The target is a bacterial (S)-ureidoglycine aminohydrolase cupin domain-containing protein.

Target sequence: MSKIIVTKLTEKEITDRKIKSWPIWSKEISRFSWTYDSDEECQILEGEFRVETAEGIFEVKAGDFVVFKKGLECVWDITKPVRKHYNFPE

Starting minibinder: SKEELLREFYEILAEIERDPSEFTAQSALQKLHKLAARAKRIAAGEEEDEDPEEGLEALREIKREFREFLRRNPELSRSFRENAENFIDWLV

Here is the predicted structure of the unmutated complex.
Amino acid sequence: MSKIIVTKLTEKEITDRKIKSWPIWSKEISRFSWTYDSDEECQILEGEFRVETAEGIFEVKAGDFVVFKKGLECVWDITKPVRKHYNFPE
Amino acid sequence: SKEELLREFYEILAEIERDPSEFTAQSALQKLHKLAARAKRIAAGEEEDEDPEEGLEALREIKREFREFLRRNPELSRSFRENAENFIDWLV
């Protein structure tokens, strides 16, 4: 089972889930390791990055909705400055 | 309880002060978000055995004290400071 899921939400789904009320996180072009100790949901507003994992490389860009699952260990490789809404579901 | 929330809050701030690296600061901000989300649930009456007024009071103190923390730590990165301001706006 993959620990990262990249998909796209419709505008209705974004509205219904109140994603625009989630806080904003941003980060410049950079490369860093990250470990997820809880699930994180992200709606990417701007930018492009890769998530390098033991199971492969996942490309992410503006418009994508991403779920990072608890236990994921990865490297983020940001190639265009990122801005995203984020949330830690229960 | 308010006491537990604030204890965790100050422990997270102490992590940044001991190691003000970019990773530690950004990681601590995620911890602060989770803590504040818990306080918001308490304030909304969504946690059994918790007083909503204590959740609200914790949120108010976190907002005030985190603003002060940012003021006394001007050397933290622009990215962290921008993300911290977005977090502060989300608290209320």

All structures and binding outcomes here are computed predictions, with no measurements behind them.

## W90E

Binder W90, on helix 4, rests against target P23. What happens when W90E puts an acid there?

Predicted affinity decreases sharply, and the starting design remains the incumbent. The variant has no reliable modelled pose. Aromatic rings stack well on proline, and a small charged group is probably a poor substitute.

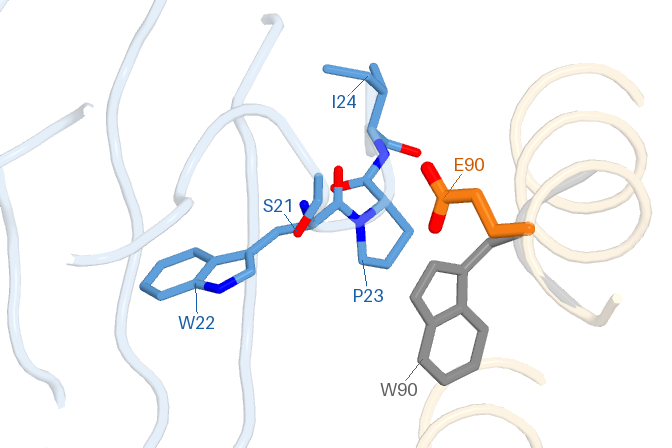
W90E laid onto the incumbent's pose, with the old side chain gray, the new one orange and target S21, W22, P23 and I24 blue. These views use one predicted model apiece and draw its polar contacts as dashes; only those that persist from model to model count as bonds in the text.

## S79D

Also on helix 4, binder S79 hydrogen-bonds to the backbone of target S26. How does S79D fare?

The edit is predicted to be neutral and is not kept. The aspartate lies against target K27 and E28, forming a salt bridge with the first and a hydrogen bond to the backbone of the second. Losing the S26 bond and approaching E28's negative charge may cancel those gains.

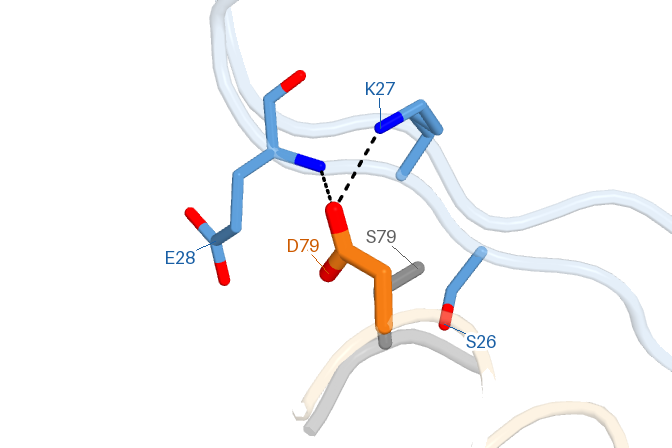
S79D beside target S26, K27 and E28.

## K34Q

Binder K34, on helix 2, forms a salt bridge with target D37, hydrogen-bonds to S38 and leans on F88. What does removing its charge with K34Q do?

Computed binding goes down, so lysine stays. Glutamine preserves the S38 and F88 contacts, which points to the missing salt bridge as the likely cost.

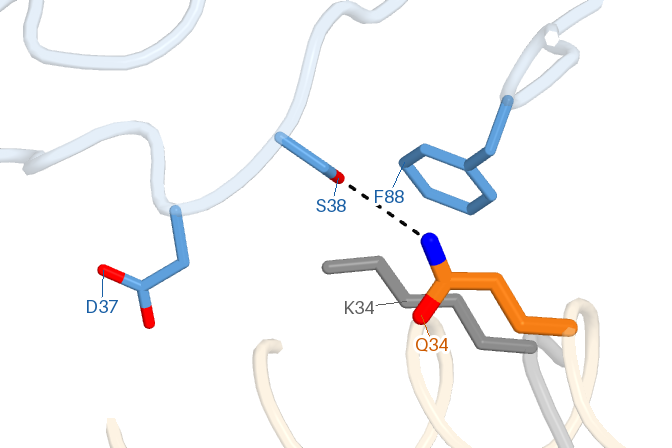
K34Q with target D37, S38 and F88.

## W90M

Return to binder W90, lying on target P23. What should we expect from W90M, which offers a flexible hydrophobic chain?

This is predicted to be strongly deleterious, and the incumbent stands. No dependable pose emerges, but the result suggests that the proline needs a broad, flat partner as well as a greasy one.

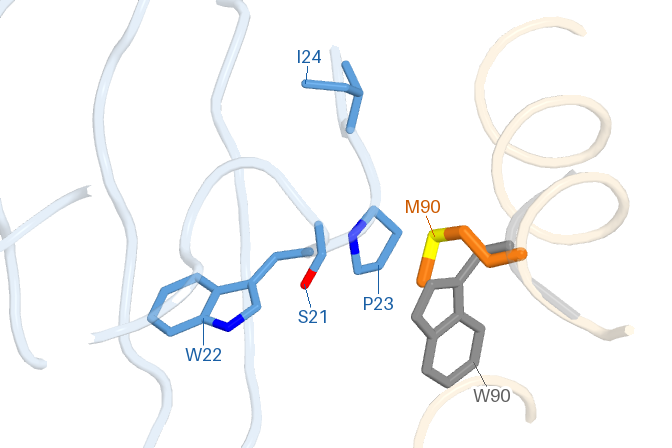
W90M laid onto the incumbent's pose, near target S21, W22, P23 and I24.

## N83Q

On helix 4, binder N83 touches target W25 and hydrogen-bonds to both the backbone and side chain of S26. Does the extra methylene of N83Q matter?

Predicted affinity decreases greatly, and the edit is dropped. The variant cannot be placed on the target with confidence. Since the amide is unchanged, reach is the probable issue: a longer chain may overshoot its partners.

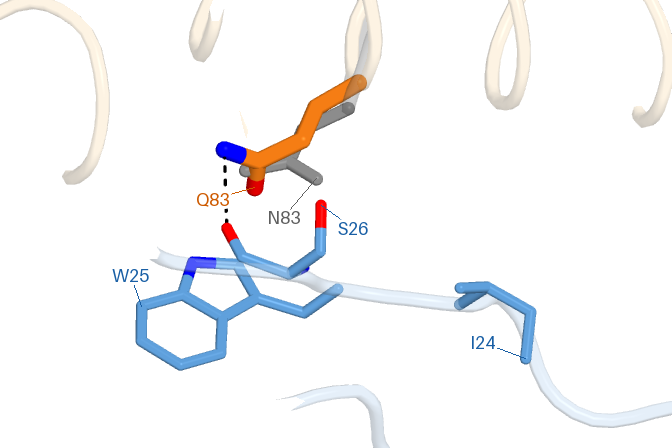
N83Q alongside target I24, W25 and S26.

## Q26M

Binder Q26, on helix 2, hydrogen-bonds to target W25 and sits against W34. How does the nonpolar Q26M do between two tryptophans?

Computed binding is about the same, so glutamine remains. Methionine only grazes target W25, K27 and W34. Elsewhere, binder W90 gains a hydrogen bond to the target S21 backbone, while two bonds to target S26 and a salt bridge to target E90 disappear. The contacts do not explain why these losses cost so little.

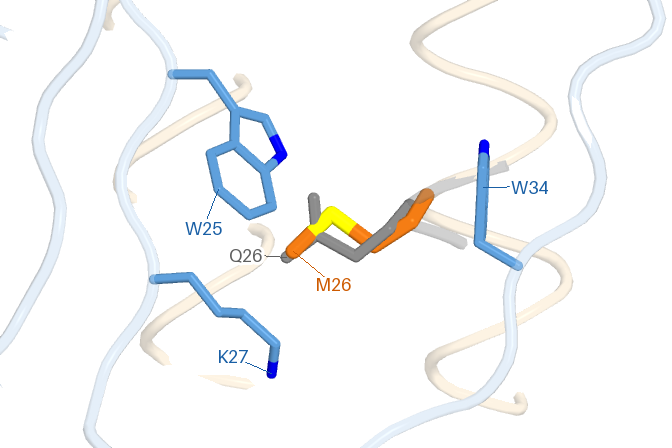
Q26M among target W25, K27 and W34.

## A14G

Binder A14, on helix 1, makes no lasting contact with the target. Will removing its methyl group with A14G register?

Predicted affinity is essentially unchanged, and the incumbent stays. Glycine makes no steady contact either. It tends to loosen helices, but any such effect seems too small to matter here.

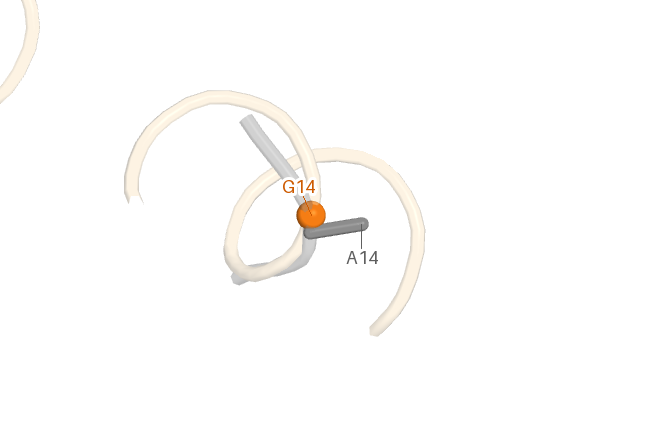
A14G, with no target residue near enough to draw.

## R41K

Binder R41, on helix 2, forms a salt bridge with target E90. What comes of exchanging one base for another in R41K?

The exchange is predicted to be neutral and is not adopted. Lysine makes the same bridge, so either positive group appears to serve.

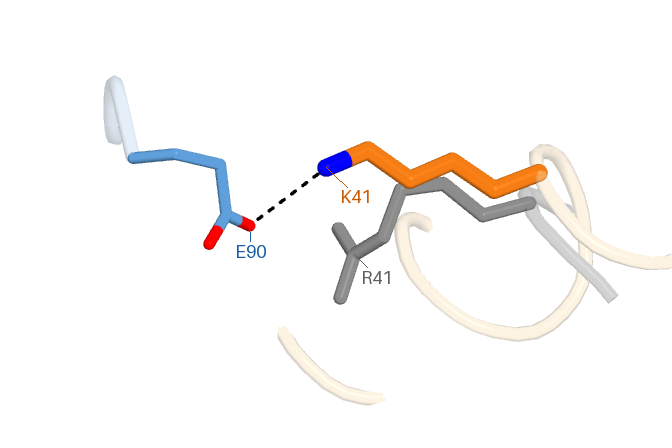
R41K opposite target E90.

## K34L

Consider binder K34 again, with its polar links to target D37 and S38 and its contact with F88. What if K34L offers that ring a hydrophobic neighbor?

Computed binding goes down steeply, and lysine is retained. There is no trustworthy pose to inspect. Leucine can make neither polar link, which may be why it fares worse than glutamine, which keeps one.

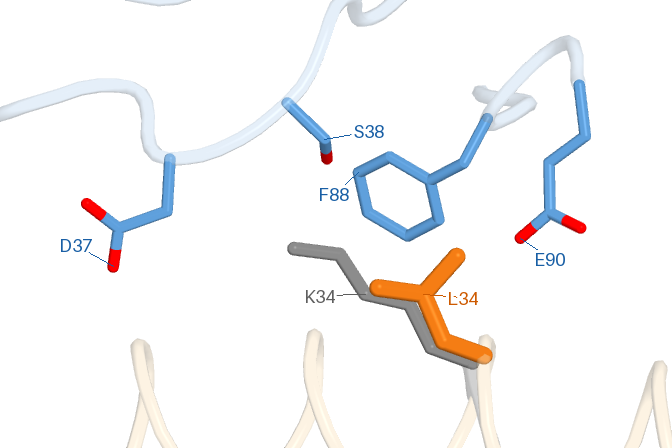
K34L near target D37, S38, F88 and E90.

## L29R

Binder L29, on helix 2, has no steady partner on the target. What does the long, charged side chain of L29R bring?

Predicted affinity increases greatly, and this variant becomes the incumbent. Arginine lies against target W25 and Y86 and forms a salt bridge with E40, apparently outweighing the like charge of nearby target K84.

Other contacts shift too. Binder Q30 gains a hydrogen bond to target S38, and binder W90 gains one to the S21 backbone. Binder Q26 loses its bond to target W25, and the salt bridges to target D37 and E90 go. The likeliest source of the gain is arginine's reach into an aromatic and acidic patch that leucine leaves unused.

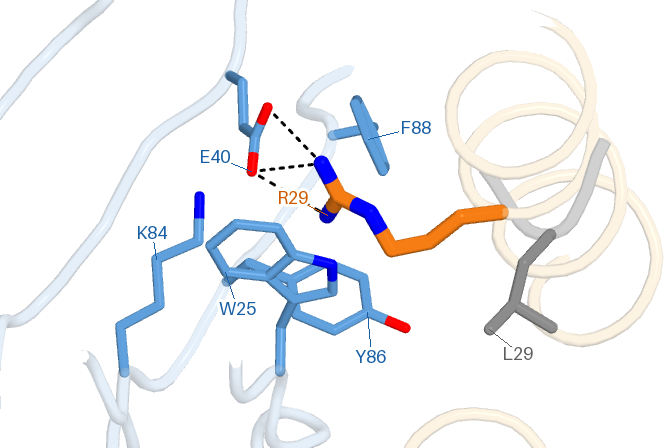
L29R with target W25, E40, K84, Y86 and F88.

## Q26H

In this incumbent, binder Q26 nestles against target W25 and W34. How is a ring received there, through Q26H?

The edit is predicted to be deleterious and is set aside. Histidine touches and hydrogen-bonds to W34 but no longer rests on W25. Its rigid ring may fit this space less well, whatever the new bond is worth.

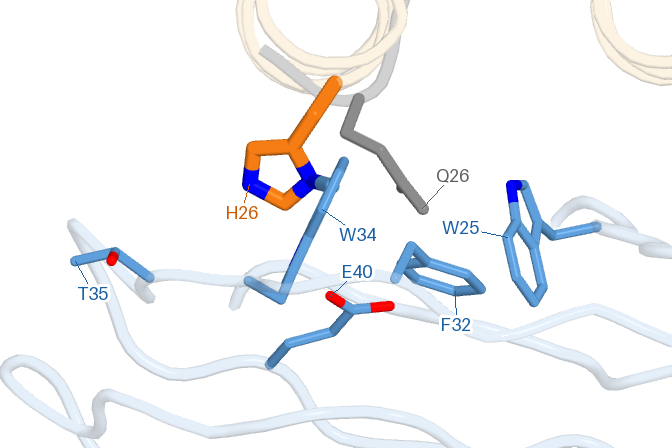
Q26H amid target W25, F32, W34, T35 and E40.

## W90M with R29 present

Binder W90 now hydrogen-bonds to the target S21 backbone as well as covering P23. What does W90M do in this setting?

Once more, predicted affinity decreases sharply, and tryptophan stays. Methionine still touches P23 but cannot donate the bond to S21. New contacts from binder E22 to target K27 and binder E82 to target S26 do not compensate. Both the indole's face and its NH probably count.

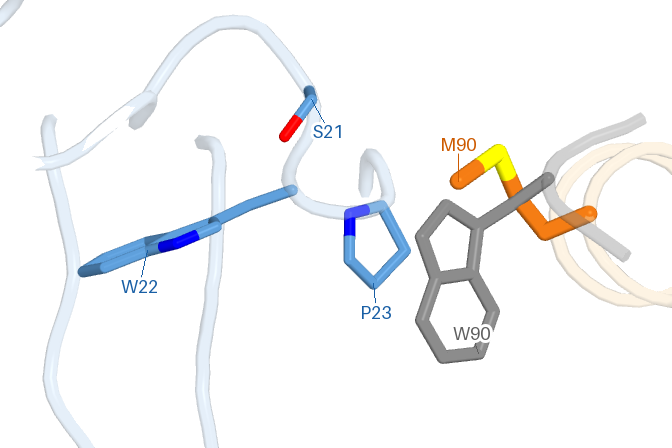
W90M beside target S21, W22 and P23.

## K34M

With its salt bridge gone, binder K34 is left hydrogen-bonding to target S38. Can the similarly shaped side chain of K34M take its place?

Computed binding goes far down, so the incumbent holds. As with leucine, no convincing pose is found. The position seems to need a polar tip even without the bridge to target D37.

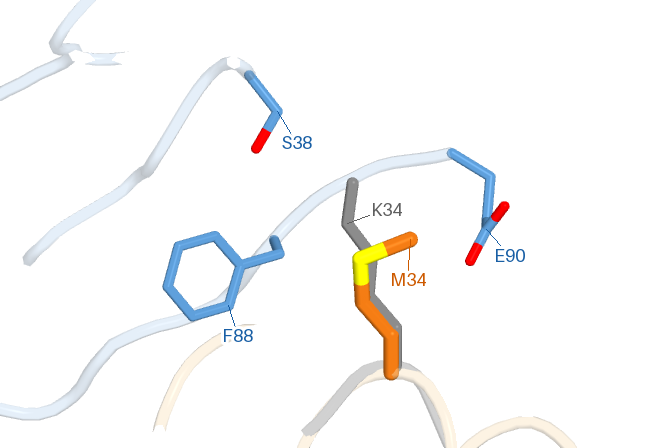
K34M laid onto the incumbent's pose, near target S38, F88 and E90.

## F23Y

Binder F23, on helix 2, presses against target W34. What difference does one hydroxyl make in F23Y?

It is predicted to be beneficial, and Y23 joins R29 in a new incumbent. Tyrosine touches the same tryptophan and shows no new hydrogen bond, so the contacts leave the gain unexplained.

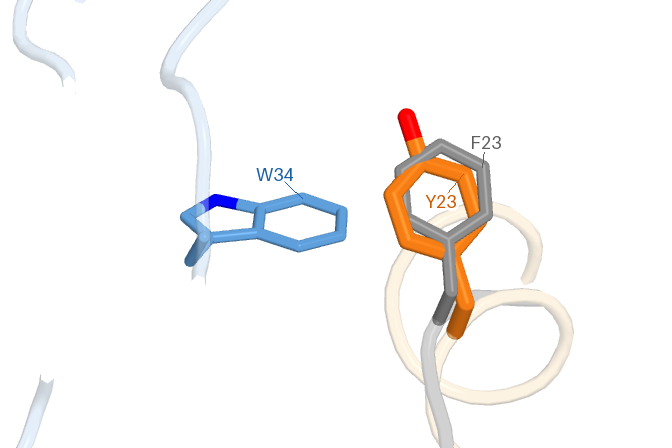
F23Y against target W34.

## W90F

Binder W90 still covers target P23 and bonds to the S21 backbone. What about a smaller aromatic ring, as in W90F?

Predicted affinity decreases, and the edit is not carried forward. Phenylalanine keeps the proline contact but lacks a hydrogen-bond donor. The penalty is milder than methionine's, consistent with a flat ring doing part of tryptophan's job.

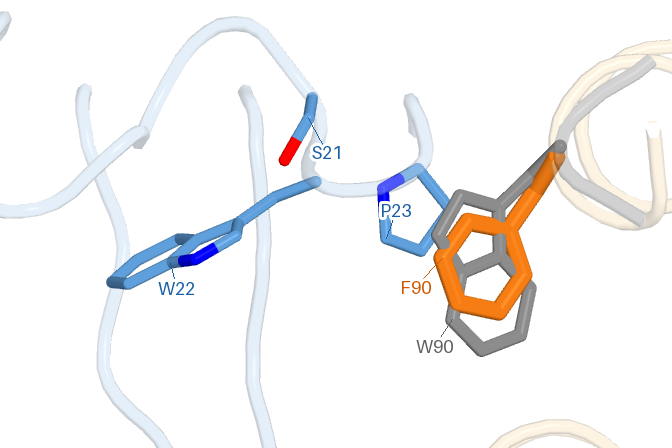
W90F with target S21, W22 and P23.

## E82K

Binder E82, on helix 4, only brushes target S26. Does reversing its charge with E82K change anything?

Computed binding holds about level, and glutamate stays. Lysine settles against S26 but finds no salt bridge, which suggests that charge matters little here.

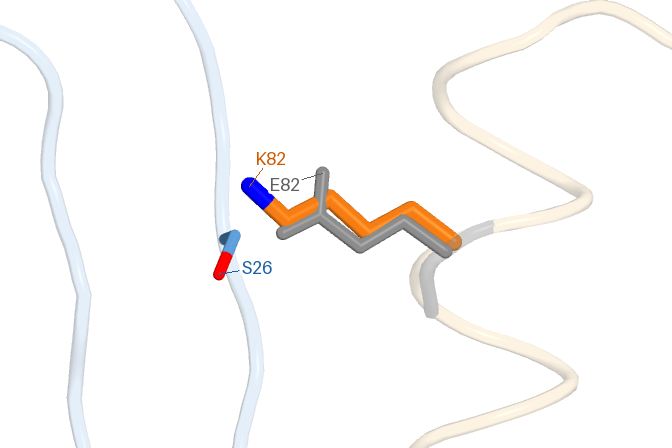
E82K next to target S26.

## R29K

Binder R29 now lies against target W25, Y86 and F88 and pairs with E40, close to K84. How does R29K compare?

The swap is predicted to be deleterious, so arginine remains. Lysine has all the same partners, and binder R41 even regains its bridge to target E90, so the contacts alone give no reason. Arginine's flat guanidinium may stack better on the rings and engage E40 more fully.

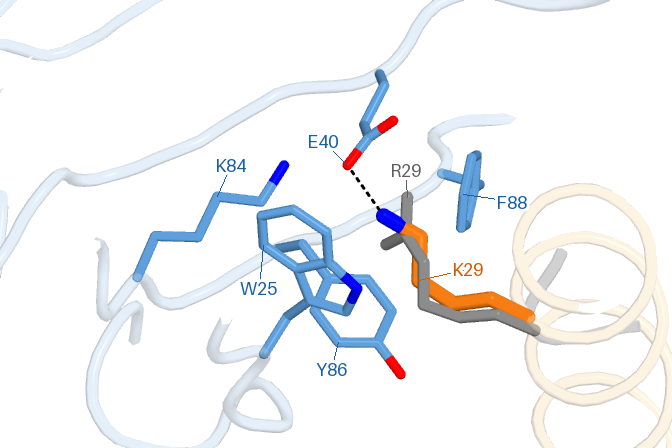
R29K among target W25, E40, K84, Y86 and F88.

## S79D with Y23 and R29 present

Binder S79 now makes only glancing contact with target S26, K27 and E28. What does S79D do on this incumbent?

Computed binding goes up, and the edit is kept. As before, aspartate sits against K27 and E28, bridging to the lysine and bonding to the E28 backbone despite the nearby like charge. The difference may lie in what is given up: this time serine has no hydrogen bond to lose.

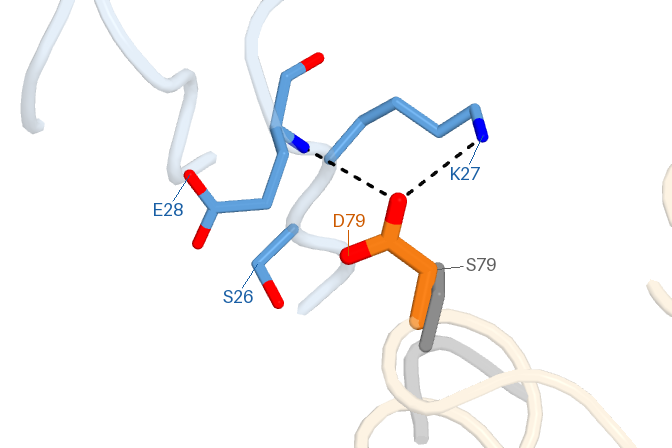
S79D with target S26, K27 and E28.

## What the target wants

The best design carries F23Y, L29R and S79D, and its predicted affinity is far above that of the start.

Final sequence: SKEELLREFYEILAEIERDPSEYTAQSARQKLHKLAARAKRIAAGEEEDEDPEEGLEALREIKREFREFLRRNPELSRDFRENAENFIDWLV

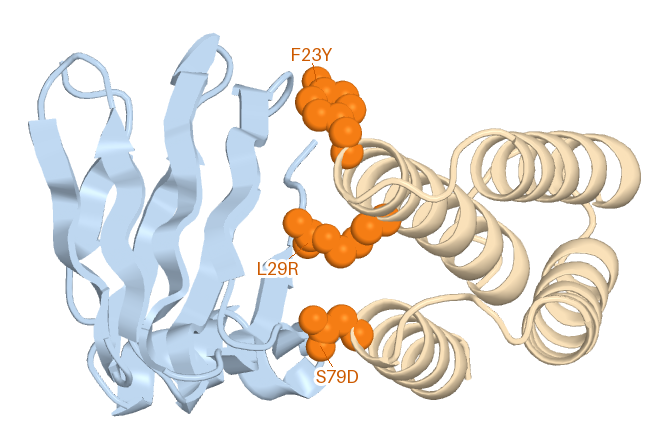
The final complex, with the target pale blue, the binder pale orange and the side chains from F23Y, L29R and S79D as orange spheres.

The predictions favor an interface carried by binder helices 2 and 4. On helix 2, they favor arginine at 29, reaching across target W25 and Y86 to E40, and tyrosine at 23 against target W34. Lysine is preferred at 34, although its only final contact, with target F88, does not explain that preference. Binder E22, Q30 and H33 also touch the target but are untested.

On helix 4, they favor tryptophan at 90 for target P23 and the S21 backbone, the short amide of asparagine at 83 for target W25 and the S26 backbone, and, with the other two edits present, aspartate at 79 for target K27.

The predictions argue against nonpolar side chains at binder position 34, histidine at 26 and smaller residues at 90. They also warn against trusting chemical resemblance: R41K is tolerated, yet R29K and N83Q both lower computed binding.